Designing a minibinder against a Bacillota terminase

The target is a terminase from Bacillota, or possibly one domain of it: MSGKNVTEKEKRIDKEKKRLKSITSELSKEKQEVADGLIDEIAFMRATLENLKAEINENGEVDIMPQGEYSIRRQSPELQSYNTMIQRYTTACKTLFDLLPDEVVVESSDDFENF

The starting minibinder is: SESDKRQILEDFQEGIITQAFFLADYLKSNDEKEIKKSVSSVKKLILSLNKKRQESLREFVKNHEYDSEVKRVVEIILDNPKEDVEEIIKKLRQ

Predicted complex (target, then binder):
């Protein structure tokens, strides 16, 4: 009797959520609340991007000019979704990274503060 | 832990490189609208990194087996992160 079958995608989402929550467990309550939302988004987007990438590669519907091992043509629905989501995913990863304390902040080199 | 924090940074780096892969493809197809959007996006991401982390991205690209055009795209933007989008596009097309 398992009352419910968890899809492979849901398994990957749960795994990524656990990984990210373990990374953020030391944050303040306020930052944890922000991080929790980001973690949910990141985990979903990562799993979705993996599925989209597999669909794009498998279908050969990417009408392309060959370029190394990966060829892309814009405008298939799957490719449009992938391009939009990779931008959001990448930004979310940066935002989460910025919430973490900087362990090597030797401010020491203040000359590194520019970025 | 620090190893966990580094992993998130690597996820961010891979995201940048994936977008550079699409930019390289747009440059080849001369899709002007997508080129401008992609350069702006990648530039913004790189500019959000301090110099030490920008060098980490440069090393990450150098030490992995990416297509030479993708490497070139990332390196040109890394070398010119504060230039206007139009100037970066000019350098990418040279």
């Amino acid at each position: 009797m398992s009352g419910k079958n968890v899809t492979e995608k849901e398994k990957r989402i749960d795994k990524e959520k656990k990984r990210l929550k373990s990374i953020t467990s030391e944050l303040s309550k306020e930052k944890q609340e922000v991080a929790d939302g980001l973690i949910d988004e990141i985990a979903f987007m990562r799993a979705t991007l993996e599925n989209l990438k597999a669909e794009i590669n498998e279908n050969g519907e990417v009408d392309i000019m060959p370029q190394g091992e990966y060829s892309i043509r814009r405008q298939s629905p799957e490719l449009q979704s992938y391009n939009t989501m990779i931008q959001r995913y990448t930004t979310a990863c940066k935002t989460l990274f910025d919430l973490l304390p900087d362990e090597v902040v030797v401010e020491s080199s203040d000359d590194f503060e520019n970025f | 832990s620090e190893s966990d924090k580094r992993q998130i940074l690597e996820d961010f780096q891979e995201g940048i490189i994936t977008q550079a892969f699409f930019l390289a493809d747009y440059l080849k197809s001369n899709d002007e609208k997508e080129i401008k959007k992609s350069v702006s996006s990648v530039k913004k991401l790189i500019l959000s990194l301090n110099k030490k982390r920008q060098e980490s991205l440069r090393e990450f690209v150098k030490n992995h087996e990416y297509d030479s055009e993708v490497k070139r795209v990332v390196e040109i933007i890394l070398d010119n992160p504060k230039e206007d989008v139009e100037e970066i596009i000019k350098k990418l097309r040279q």

All structures and effects on binding described here come from computation, not measurement.

The first round tries G15S+R53Q, which is predicted to bind about as well as the starting design and is not kept. In a shifted pose, binder Ser15 fits against target Tyr89 and Thr90 and hydrogen bonds to the latter, where glycine made little contact. Binder Gln53, however, gives up arginine's salt bridge to target Asp102 and most of its contact with Phe97. Gain and loss may cancel.

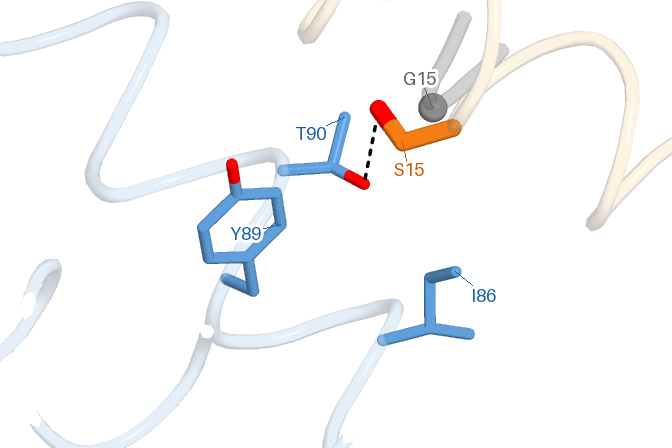
G15S beside target Ile86, Tyr89 and Thr90, with the old side chain in gray, the new one in orange and target residues in blue. The close-ups each come from a single predicted structure, whose polar contacts are dashed; only those that persist from model to model count as bonds in the text.

K5R+R53M is expected to enhance affinity and becomes the best design so far. In the binder's first helix, Arg5 lies against target Leu100, as lysine did. In its third, Met53 loses the salt bridge but rests on target Lys94 as well as Phe97. Methionine may suit this aromatic neighbor better than arginine or glutamine, though either mutation could supply the gain.

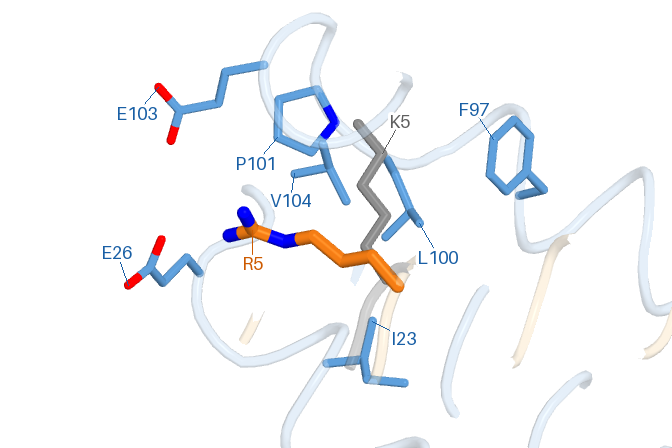
K5R near target Phe97, Leu100 and Pro101.

With F21N+L49F, predicted affinity is lower, and the pair is dropped. Binder position 21 has no stable contact before or after. The binder's loop residue Leu49 sat against target Lys94, whereas phenylalanine only grazes Thr90. The binder moves, making some new contacts but breaking the hydrogen bond from its Gln19 to target Thr90, perhaps because the ring fits poorly.

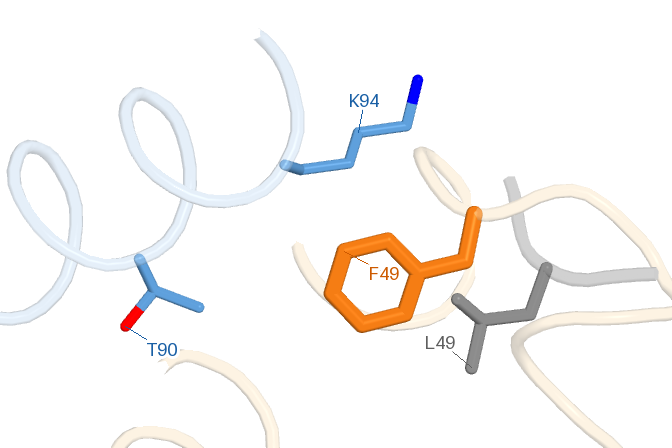
L49F with target Thr90 and Lys94.

F12D+K52N is predicted to bind far worse than the best design so far. Phe12, in the binder's first helix, lay against target Thr90 and Lys94, while binder Lys52 had no lasting partner. The variant cannot be placed reliably, so its contacts are unknown. The cost of burying a charge where a hydrophobic ring sat is a plausible cause.

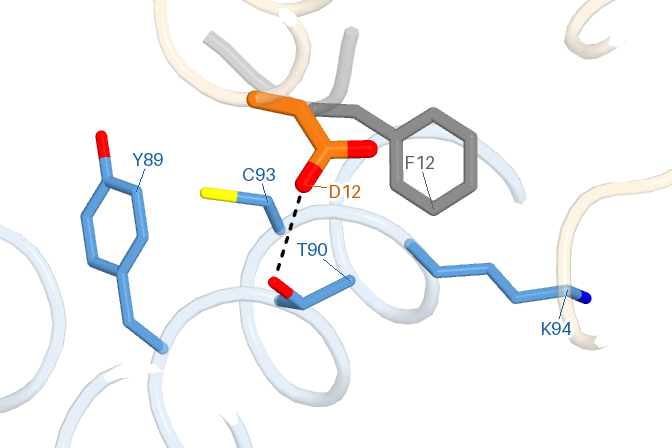
F12D among target Tyr89, Thr90, Cys93 and Lys94.

The next pair, L9N+Q19N, is predicted to impair binding and is set aside. Although the pose changes, binder Asn9 still meets target Phe97, and binder Asn19 keeps the hydrogen bond to target Thr90. The shorter side chain at 19 no longer reaches target Ile86, however, and an amide at 9 is probably a poorer partner than leucine for an aromatic ring.

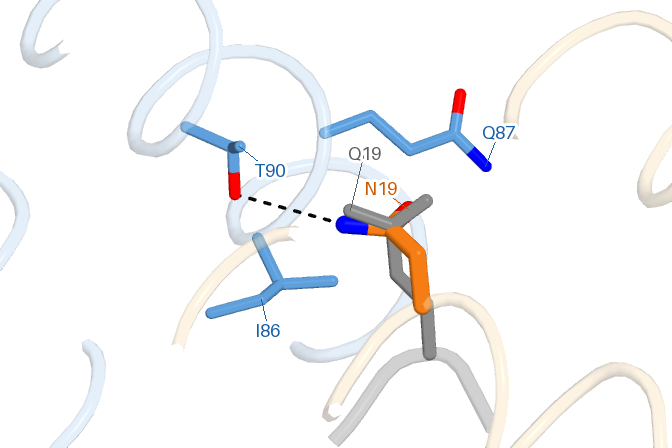
Q19N with target Ile86, Gln87 and Thr90.

L9F+Y26F is predicted to bind far better, and both mutations are carried forward. Binder Phe9 now offers target Phe97 a ring. Farther along the first helix, Phe26 trades tyrosine's hydrogen bond to target Asn83 for packing against Gln75 and Asn83. The binder resettles, and in its second helix Glu34 hydrogen bonds to target Asn83 while Ser41 meets target Gln87. Better packing and the new pose may both contribute.

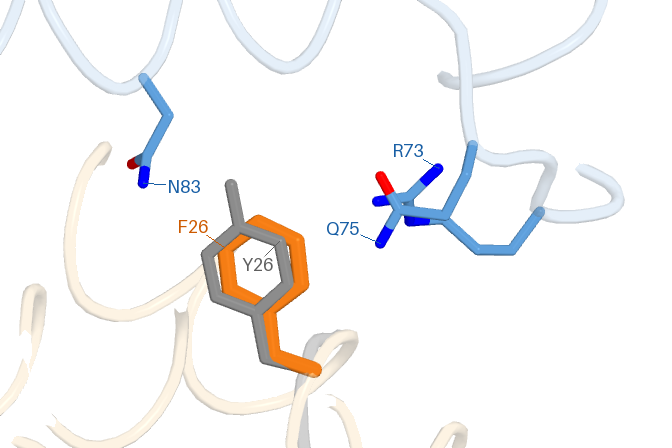
Y26F near target Arg73, Gln75 and Asn83, with the old binder laid onto the new pose.

D11V+D25Q is expected to reduce affinity sharply and is discarded. Binder Asp11 formed salt bridges with target Arg19 and Arg46, despite the like charge of nearby Glu16. Valine forms neither and touches target Cys93 in an altered pose. Binder Gln25 gains contact with target Glu61, but the second helix loses several interactions. The salt bridges probably outweigh any repulsion relieved.

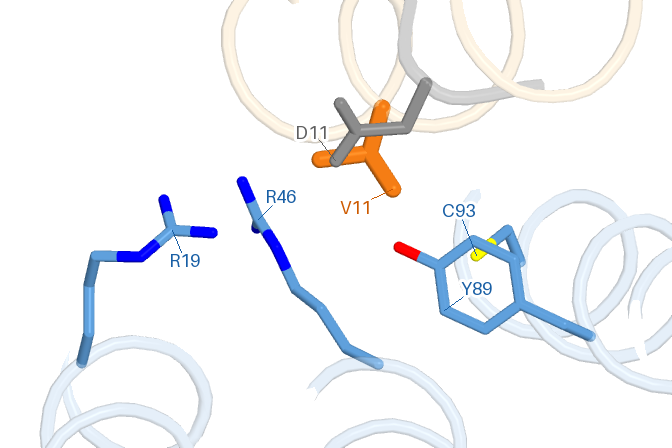
D11V with target Arg19, Arg46, Tyr89 and Cys93.

Predicted affinity is much lower for F9V+D67T, so the best design so far stands. Binder Val9 still touches target Phe97, but the pose moves, and binder Arg5, Gln7 and Gln19 each lose an interaction. The binder's loop position 67 was hardly in contact to begin with. Valine is the likelier cause, being smaller than phenylalanine and less suited to a helix.

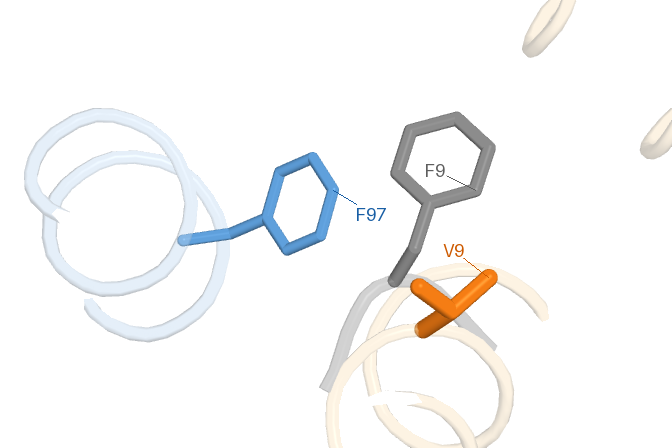
F9V beside target Phe97.

F21Y+F26Y is predicted to be harmful and is not retained. Binder Phe21 had come to rest on target Val62 and Asp63, contacts that tyrosine lacks. Binder Tyr26 hydrogen bonds to target Gln75 and Asn83, but the pose shifts and the bonds from binder Glu34 to target Asn83 and binder Gln7 to target Arg19 disappear. A new hydrogen bond may simply displace an existing one.

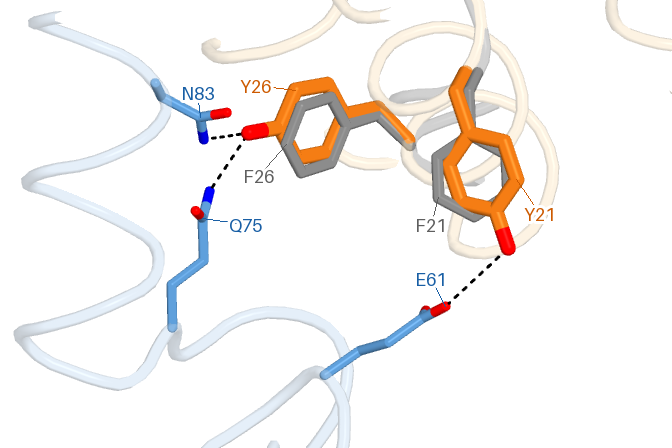
F21Y+F26Y near target Glu61, Gln75 and Asn83, with the old binder laid onto the new pose.

The variant E34D+K52M is predicted to bind worse and is left behind. The shorter binder Asp34 hydrogen bonds to target Gln75 instead of Asn83. Binder Lys52, which in the current pose lies against target Glu113 and Phe115, becomes a methionine that only brushes Phe115. Either change could account for the decline.

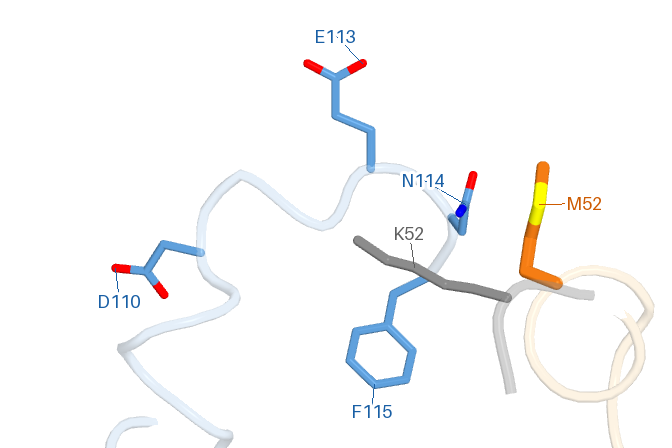
K52M near target Glu113 and Phe115.

E2S+F21G is predicted to be harmless but brings no clear gain, so it is not adopted. Binder position 2 skims the target with either side chain. Glycine at 21 removes the packing on target Val62 and Asp63, while binder Arg6 picks up a salt bridge to target Glu113. The ring at 21 seems dispensable, unless new contacts mask its loss.

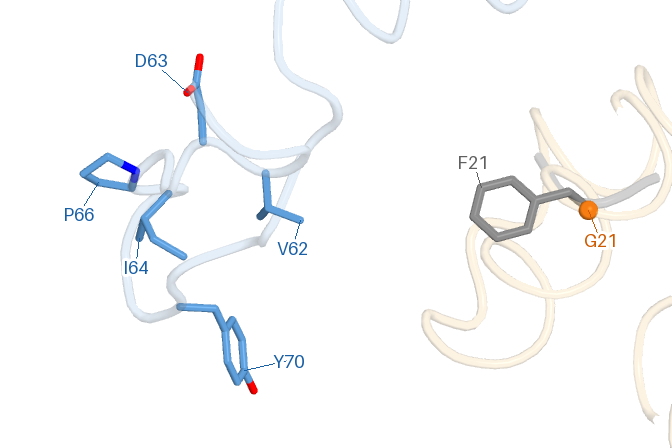
F21G near target Val62, Asp63 and Ile64.

E2M+S38L leaves predicted affinity about the same, and the best design so far is unchanged. Binder Met2 settles against target Val105, and Leu38, in the binder's second helix, against target Gln87. Both replace glancing contacts, which suggests that extra hydrophobic bulk at these spots is worth little.

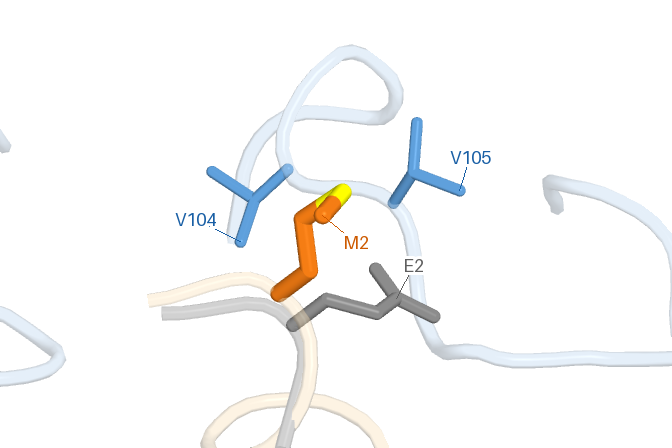
E2M beside target Val104 and Val105.

D31L+S48Y is predicted to impair binding severely and is rejected. The binder's loop position 31 loses only a faint contact with target Gln75. Binder Ser48 made a backbone hydrogen bond with target Lys94, which tyrosine replaces with packing. Binder Glu34 and Ser41 also lose their partners, so the large ring may disturb how the second helix sits.

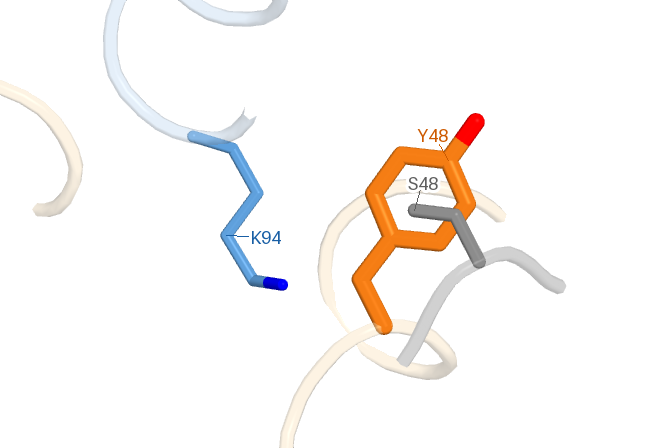
S48Y beside target Lys94.

For F12Y+F22Y, predicted affinity is far lower, and neither mutation is kept. Binder Phe12 lay against target Thr90 and Lys94, and binder Phe22 against target Leu79, Tyr82 and Asn83. No trustworthy pose emerges for the variant. One or both sites may lack the room or the hydrogen bond partner that a buried hydroxyl needs.

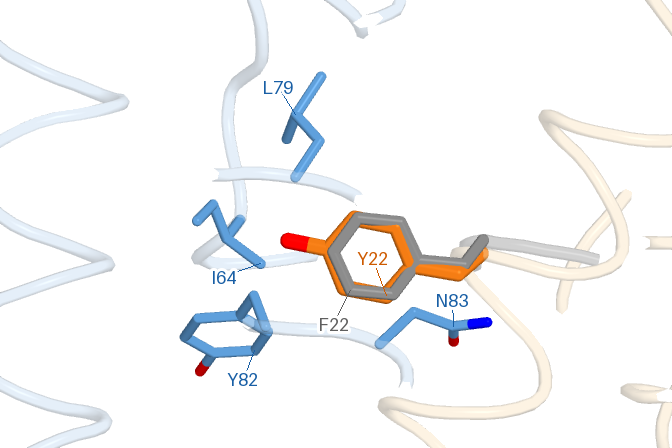
F22Y near target Leu79, Tyr82 and Asn83, with the variant laid onto the earlier design's pose.

R5Q+L49F is expected to reduce affinity greatly and goes no further. In the best design so far, binder Arg5 lies along target Phe97 and Leu100, hydrogen bonds to the backbone of Pro101 and forms a salt bridge with Asp102. Neutral glutamine cannot supply that charge, and L49F again removes the leucine beside target Lys94. The variant's placement is too uncertain to show what survives, and both mutations may share the blame.

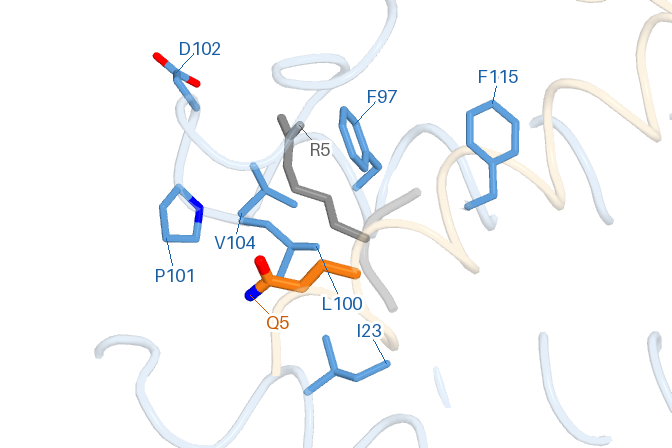
R5Q with target Phe97, Leu100, Pro101 and Asp102.

I8L+E65Y is predicted to make little difference to binding and is not taken up. Binder Leu8 keeps contact with target Phe97 but exchanges Ile23 and Leu100 for Cys93 and Leu96 as the pose adjusts. This hydrophobic patch appears to accept either isomer. The binder's loop position 65 has no steady contact in either form.

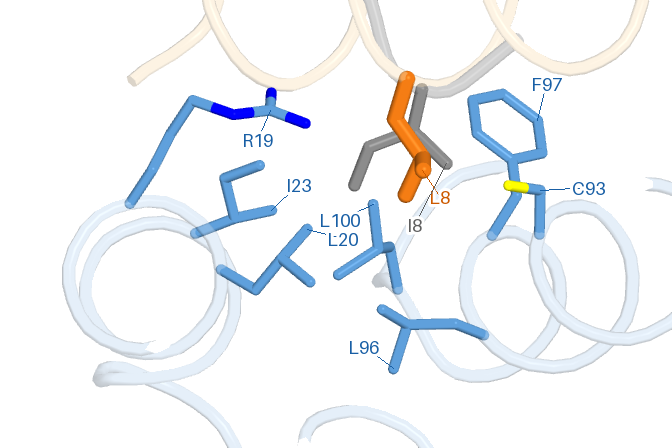
I8L among target Ile23, Cys93, Leu96, Phe97 and Leu100.

F12V+F22L is predicted to improve binding and becomes the best design so far. Binder Val12 meets target Cys93 and Lys94 rather than Thr90 and Lys94, while binder Leu22 retains target Leu79, Tyr82 and Asn83. Binder Gln19 adds a hydrogen bond to the backbone of target Ile86, and binder Phe26 and Glu34 reach target Leu79 and Gln80, respectively. Smaller nonpolar side chains may let the helices sit closer without the polarity of aspartate or tyrosine, though neither mutation is tested alone.

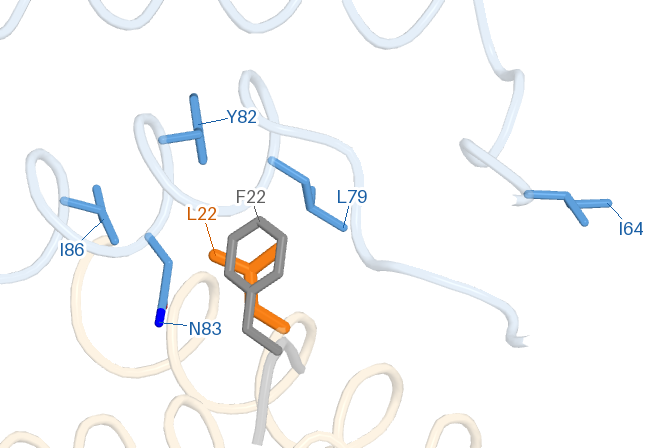
F22L with target Leu79, Tyr82, Asn83 and Ile86.

The best design overall carries K5R+L9F+F12V+F22L+Y26F+R53M and is predicted to bind far better than the start, with a confidently modelled interface. Its sequence is: SESDRRQIFEDVQEGIITQAFLLADFLKSNDEKEIKKSVSSVKKLILSLNKKMQESLREFVKNHEYDSEVKRVVEIILDNPKEDVEEIIKKLRQ

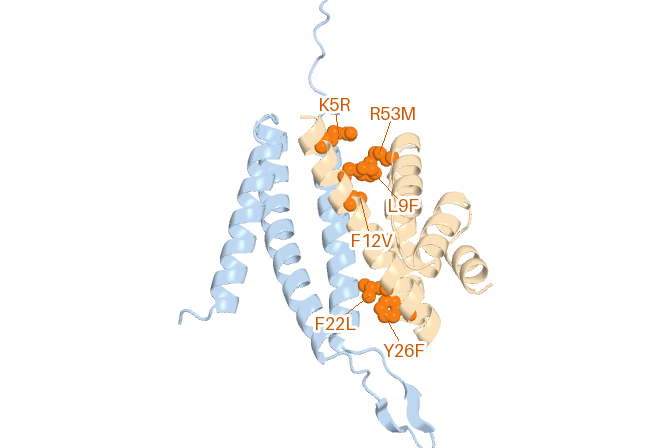
The final complex, with the target in pale blue, the binder in pale orange and side chains that differ from the start as orange spheres.

The predictions favor a binder whose first helix lays a largely hydrophobic face along the target helix running from Leu79 to Phe97. Target Phe97 is best surrounded by isoleucine or leucine at binder position 8, phenylalanine at 9 and, from the third helix, methionine at 53. Modest aliphatic side chains suit binder positions 12 and 22, phenylalanine suits 26, and leucine suits 49. Because the mutations come in pairs, these individual preferences are inferences.

Around that face, the predictions favor specific polar partners: binder Arg5 for target Asp102, binder Asp11 for target Arg19 and Arg46, binder Gln19 for target Ile86 and Thr90, and binder Glu34 for target Asn83. In the binder, they argue against removing the charges at 5 and 11, shortening 19 or 34, putting polar groups at 9, 12, 22 or 26, shrinking 9 to valine, and placing aromatic rings at 48 or 49.